# A minibinder against a Polyangium CheW-like protein

The binder covered a surface on a CheW-like domain-containing protein from Polyangium, where valine-rich strands and loops adjoin a helix bearing tryptophan and charged side chains.

Target: MRRGGVLVRVSAAKGGRFVLVPAEVVRSVFVLPAITPVEGLRAPAAGVALANGEVVTVLCLDEEGLSPSSQNEHTTAVVCDLGGEPVAIVGRAIEASGLFEEARAGVVRAGEAEAEILDVPALRREAEEAIWTARTAVLRSPQVTS

Starting binder, 83 residues: SENLSDKEKIEVLLELAKGDKDKLKIAEQIRKEYKEGKKEKFARSLKNLIYVATKKQAKKIIKLFKNSENEFVRKVIKKFEDN

Structure prediction before any mutation:
């Protein structure tokens, strides 16, 4: 069985780890201007950017987190549509798009490597819960000095 | 003040963001969404601004918008206060 989508590398090495963003949720591949990071979160790293007249949450799958250059330089992202609320996925690189043979449930073959099929709705929910938890914990800290 | 209209709250938001060009761009997008009557987009953009705000900025924004005229904004603010 073949699965369509956008192949994203999440590791620094070109032969490293990959994920597939399934075509069913992809709105576009878009060049984001600056990404403003959500501070204090390392996994998943997150940010905010403007994408074609919308403010979107950016979820970073790069194992090293958001590059510091992403705050000042353009970053290519997979913009996903999740029932009218967009989210942008970034990694180390966008490697390919097309049809990929399923190796097993939830995994596709990408050349000699394998890529996990990303559950983007679940990732967004989990990431937003982590962000809300981190932000509310910081806001409730009793020992804030100015 | 708690007596401010959403239009006035947005002007305060723009002043809060003035020293940070990226947050200012988000605040300007919020103003645009307000003017266009896009109530849900306004609330989502405000949520994202709170995500990237400093602790001090986030507290001010939450207090500022607590009694917003926009029901979607009130839901966003309540979620931050409840967590």

All structures and outcomes were predicted computationally, and real binding may differ. Each variant was built from and compared with the working design, the best so far. Mutations are always in the binder, and the residues they contact are the target's.

## Helices 3 to 5 and the target helix

The first variant combined Asn48→Lys and Tyr51→Ile in helix 3 with Asp82→Glu in helix 5. Asn48 had touched target Val48 and Val55 and hydrogen-bonded to Thr57; Tyr51 had met Ile131 and hydrogen-bonded to Trp132; Asp82 had grazed Arg140. The modelled interaction became far weaker. Lys48 formed a salt bridge with Glu85, but Glu82 lacked steady contact and Ile51 missed Trp132, possibly the costlier loss.

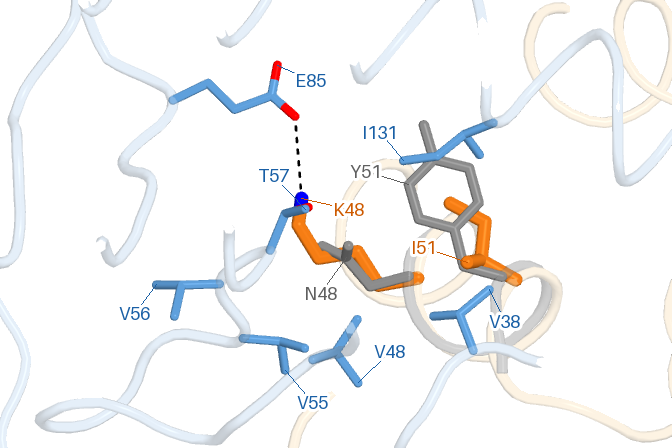
Asn48→Lys and Tyr51→Ile near target Val55, Glu85 and Ile131, with old side chains gray, new ones orange and target residues blue. Dashes in these pictures mark polar contacts in a single prediction; some don't hold up in repeat predictions, and the text doesn't count them.

Tyr51→Ile and Asp82→Glu were next paired with Lys79→Tyr, replacing a helix 5 lysine that lay against Trp132. The calculation strongly disfavored this variant. No reliable pose emerged, so contacts could not explain the result.

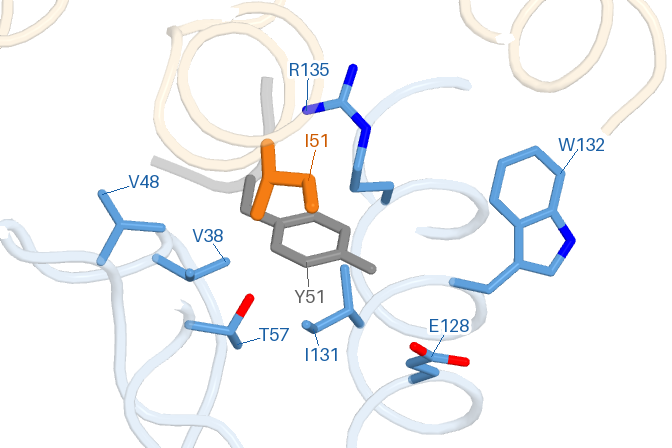
Tyr51→Ile with target Ile131, Trp132 and Arg135.

Val52→Met changed a helix 3 residue nestled among target Thr36, Val38 and Val48. It came with Val76→Ile and Phe80→Glu in helix 5, where the valine had grazed Trp132 and the phenylalanine had rested on it. Predicted binding fell sharply. The pose was uncertain, but crowding the valine's site or putting charge against tryptophan could have contributed.

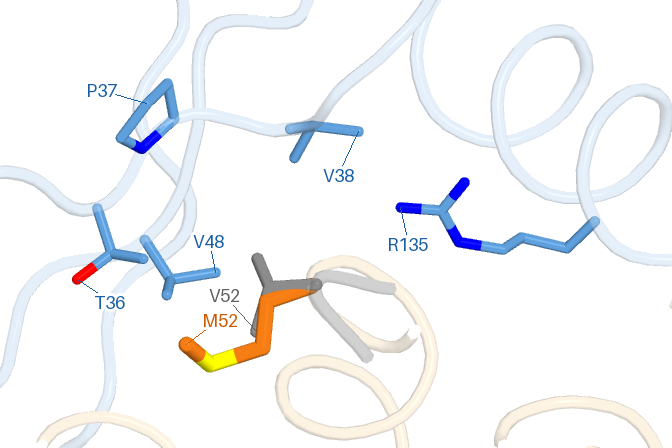
Val52→Met with target Thr36, Val38 and Val48.

Another variant combined Tyr51→Trp and Lys79→Arg, both beside Trp132, with Lys55→Glu in helix 4. Lys55 had touched Val138 and Leu139 and bonded to the Ser141 backbone. The modelled interaction strengthened, and this became the working design. Trp51 spread across Thr57, Glu128, Ile131, Trp132 and Arg135, while Arg79 kept Trp132 and formed a salt bridge with Glu129. Glu55 retained only Val138, and binder Asn48 lost its Thr57 bond. The larger ring and new charge pair plausibly helped, though neither was isolated.

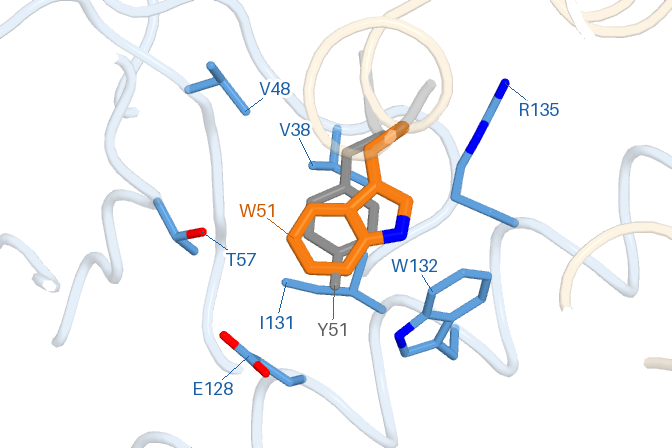
Tyr51→Trp with target Thr57, Glu128, Ile131, Trp132 and Arg135.

Phe80→Met alone replaced a ring that now lay against Trp132 and Leu139. The calculation disfavored it. Methionine kept only Trp132, suggesting that the broad ring better spanned these hydrophobic residues.

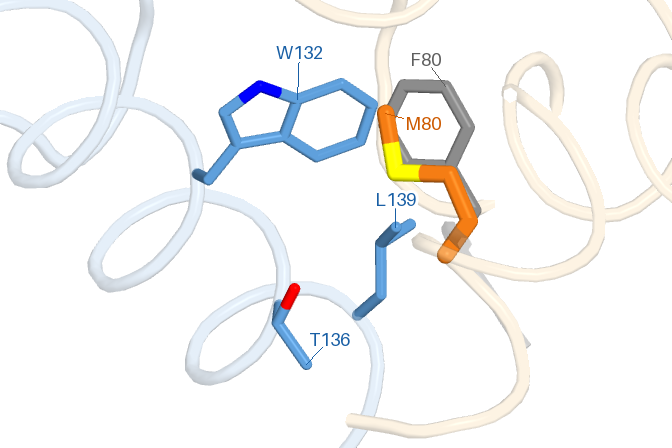
Phe80→Met with target Trp132, Thr136 and Leu139.

## The strands, loops and flanking contacts

Asp22→Tyr and Gln29→Asn in helix 2 accompanied Glu55→Pro. Asp22 had grazed Ala34 and Thr36, Gln29 had touched Leu50 and Val55 and bonded to the Gly53 backbone, and Glu55 had met Val138. A much weaker interaction was predicted. Tyr22 reached Thr36 and Leu50 and Pro55 kept Val138, but Asn29 barely reached Gly53. The shorter amide, or proline straining helix 4, may have been responsible.

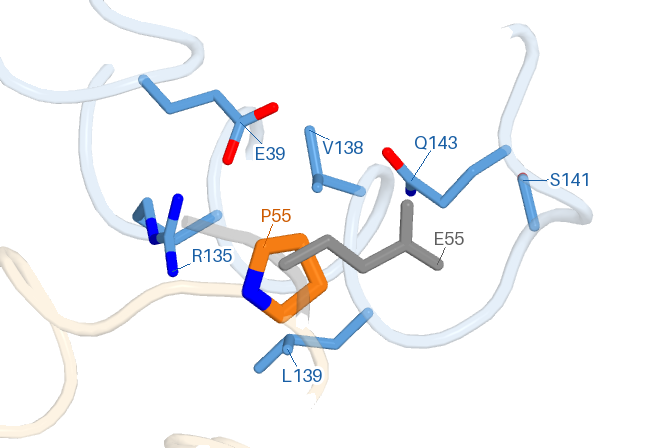
Glu55→Pro with target Arg135, Val138 and Leu139.

Val52→Asn put an amide in place of the valine among target Thr36, Val38 and Val48. It was heavily disfavored by the calculation. No dependable pose was found; a polar group probably suited this largely nonpolar site poorly.

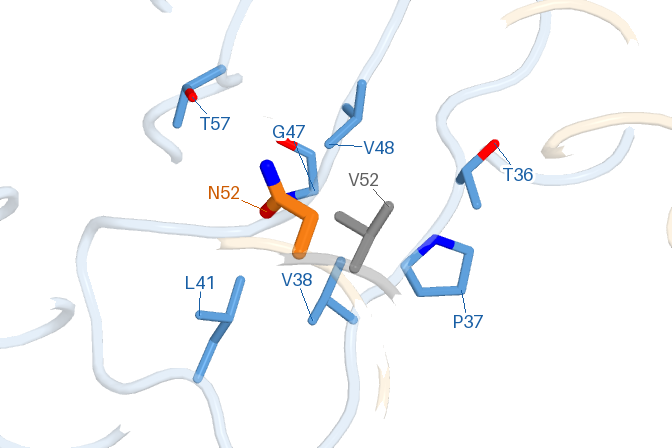
Val52→Asn with target Thr36, Val38 and Val48.

Glu55→Lys, Ala58→Gly and Arg79→Tyr altered, respectively, the Val138 contact, a helix 4 residue grazing Arg135 and Leu139, and the Glu129 salt bridge. Computed binding weakened greatly. Lys55 moved to Leu139, Gly58 had no steady partner, and binder Lys47 and Trp51 lost Trp132. Tyr79 hydrogen-bonded to Glu128 and Trp132, apparently without compensating for these losses or the missing bridge.

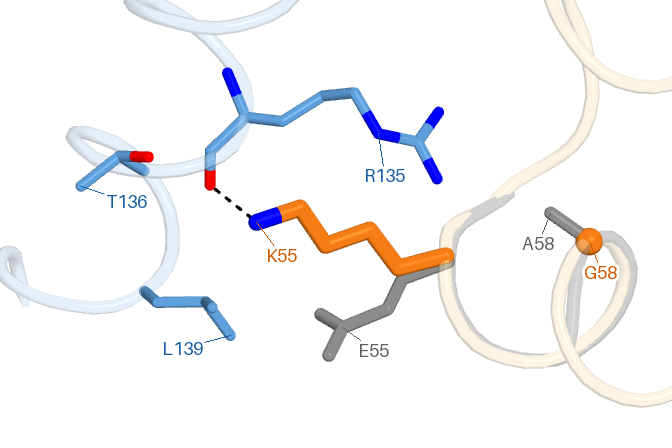
Glu55→Lys and Ala58→Gly near target Arg135 and Leu139, with the old binder laid onto the new pose.

Lys41→Ile, Ser45→Val and Asn48→Ser ran along helix 3. The original residues had, in turn, grazed Glu54, touched Val55, and touched both Val48 and Val55. The modelled interaction got weaker. Val45 kept its partner, but Ile41 had none and Ser48 scarcely reached the valines, perhaps leaving the strands less well covered.

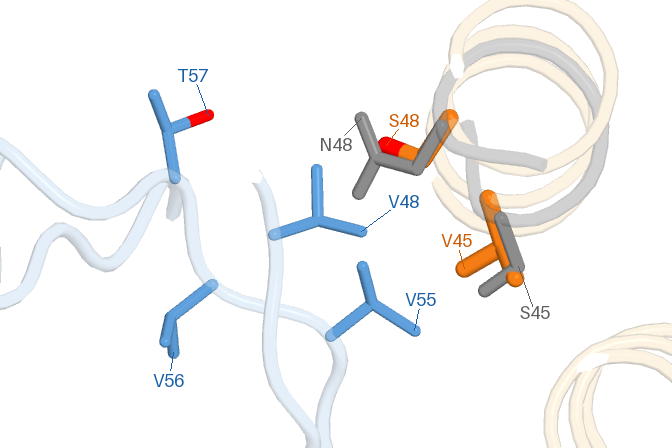
Asn48→Ser and Ser45→Val with target Val48, Val55 and Thr57.

## The surface around target Trp132

Trp51→Ile alone replaced the ring stretching from Thr57 to Arg135. Predicted binding dropped steeply. Isoleucine touched only Val38 and Ile131, and the backbone bonds from binder positions 50 and 51 to Arg135 disappeared. Hydrophobicity without a broad ring seemed insufficient, consistent with both earlier Ile51 variants.

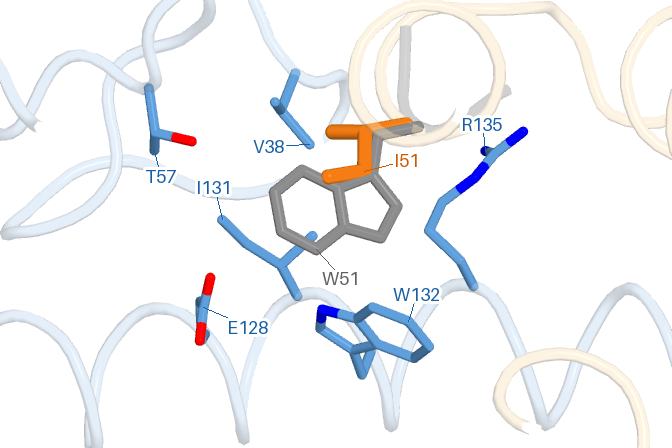
Trp51→Ile with target Val38, Ile131, Trp132 and Arg135.

Arg79→Tyr was then tested singly, at the residue contacting both Glu129 and Trp132. The calculation disfavored it by a wide margin. Tyrosine still lay against Trp132 but could not form the salt bridge, suggesting that positive charge mattered here.

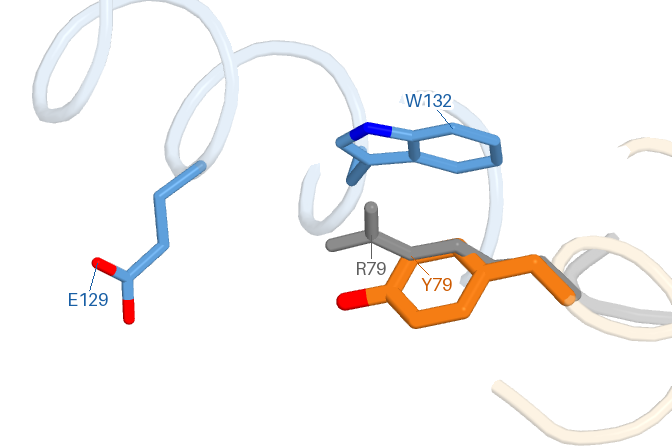
Arg79→Tyr with target Glu129 and Trp132.

Asn48→Pro, Ala53→Phe and Phe80→His came together. Asn48 had touched target Val48 and Val55, the backbone of loop residue Ala53 had bonded to Arg135, and Phe80 had spanned Trp132 and Leu139. The modelled interaction weakened. Phe53 kept the backbone bond, and His80 hydrogen-bonded to Trp132 and Thr136 but lost Leu139. Pro48 lost Val55 and may also have distorted helix 3.

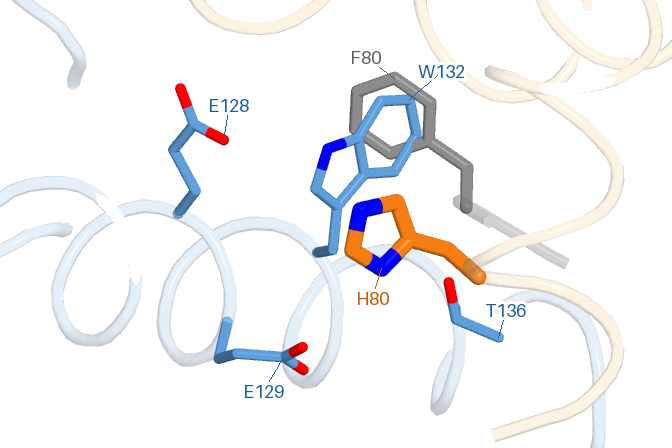
Phe80→His near target Trp132 and Thr136, with the old binder laid onto the new pose.

Asp22→Glu, Lys47→Ile and Ala53→Ser changed residues that had, respectively, grazed Ala34 and Thr36, rested on Trp132 from helix 3, and bonded to Arg135. Binding was predicted to be far weaker. Without a trustworthy pose, the cause remained unclear.

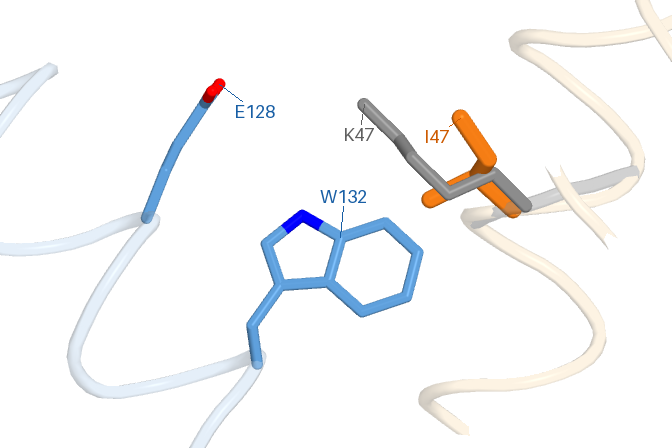
Lys47→Ile near target Glu128 and Trp132, with the variant laid onto the earlier design's pose.

## The rim and the strand face

Gln29→Leu, Ala58→Leu and Asn83→Tyr were combined. Gln29 had bonded to Gly53, Ala58 had grazed Arg135 and Leu139, and the terminal Asn83 had made backbone bonds to Thr136 and Arg140. This variant was disfavored by the calculation. Leu29 touched Gly53, Glu54 and Val55, Leu58 met Val138 and Leu139, and Tyr83 touched Thr136. The hydrogen bonds at positions 29 and 83 were gone, which may have outweighed the added packing.

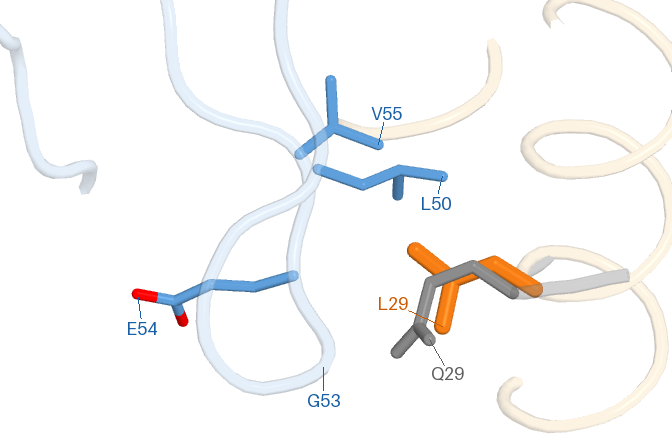
Gln29→Leu with target Leu50, Gly53, Glu54 and Val55.

Val52→Ala, Ala53→Gly and Glu55→Arg altered the residues at the Thr36–Val38–Val48 patch, Arg135 and Val138, respectively. The computed interaction was much weaker. Gly53 and Arg55 kept their partners, while Ala52 lost Val38. An underfilled site or a looser loop was a possible cause.

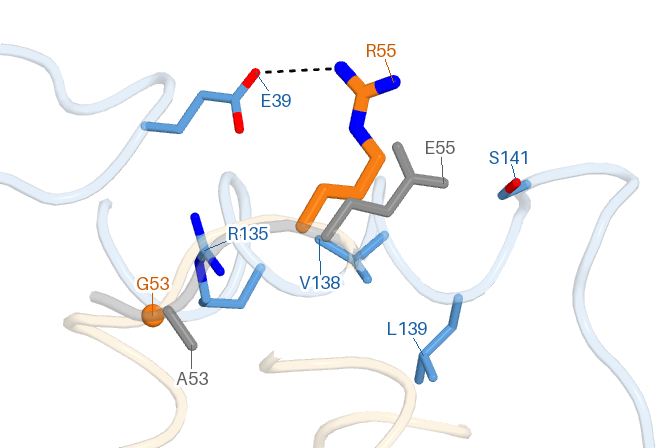
Glu55→Arg and Ala53→Gly with target Arg135 and Val138.

Asn48→Lys was tried alone, at the asparagine touching target Val48 and Val55. The calculation favored it, and it entered the working design. Lysine kept both valines, bonded to the Val55 backbone and formed a salt bridge with Glu85, as did binder Arg44. Its long chain probably covered the valines while delivering charge to the glutamate, suggesting that the first variant's loss arose from its other mutations.

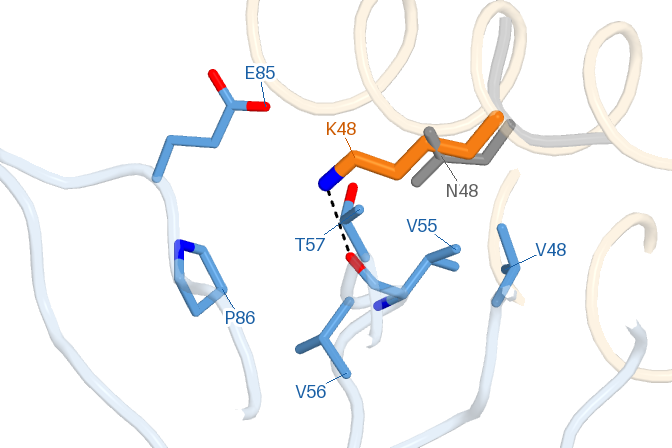
Asn48→Lys with target Val48, Val55 and Glu85.

Asn3→Gly, Asp22→Asn and Lys56→Gln followed. Asn3, near the N-terminus, and Lys56, in helix 4, had lacked steady contacts; Asp22 had grazed Ala34, Thr36 and Gln71. The modelled interaction grew stronger, and all three were kept. Asn22 hydrogen-bonded to the Gln71 backbone, while Gly3 and Gln56 still had no steady partner. The amide's ability to donate a hydrogen bond may have helped, but it was not tested alone.

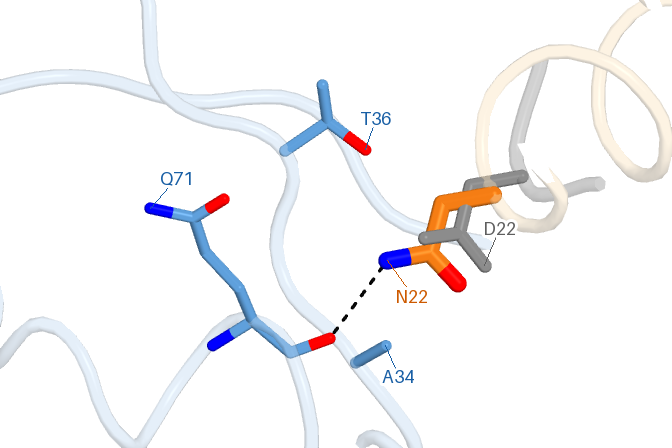
Asp22→Asn with target Ala34, Thr36 and Gln71.

## What the predictions favor

That last variant was the best overall, with a confidently modelled interface and far stronger predicted binding than the start. It carried Asn3→Gly, Asp22→Asn, Asn48→Lys, Tyr51→Trp, Lys55→Glu, Lys56→Gln and Lys79→Arg.

Final binder: SEGLSDKEKIEVLLELAKGDKNKLKIAEQIRKEYKEGKKEKFARSLKKLIWVATEQQAKKIIKLFKNSENEFVRKVIKRFEDN

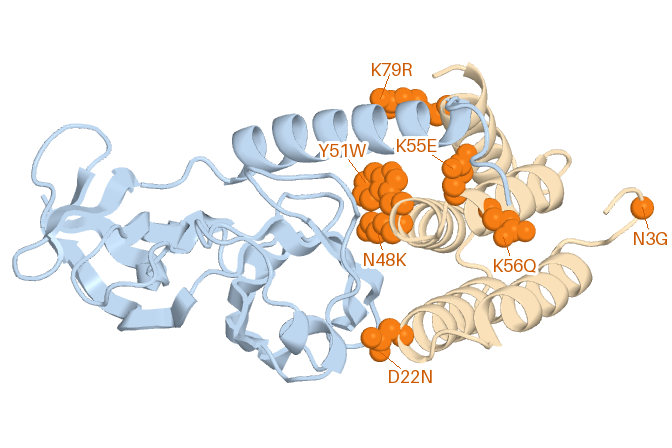
The final complex, with the target pale blue, the binder pale orange and side chains that differ from the start as orange spheres.

The predictions favored a hydrophobic core bordered by positive charges. Binder position 51 preferred a broad aromatic ring against target Ile131 and Trp132, position 80 a phenylalanine spanning Trp132 and Leu139, and position 52 a valine among Thr36, Val38 and Val48. Long cationic side chains suited position 48, facing target Glu85, and position 79, facing Glu129. Amides at binder positions 22 and 29 bonded to the target backbone, though their support came only from combined mutations.

Single mutations argued against isoleucine at 51, asparagine at 52, tyrosine at 79 and methionine at 80. Less directly, the calculations discouraged introducing proline or glycine into helices 3 and 4, and trading the rim's hydrogen bonds for hydrophobic bulk.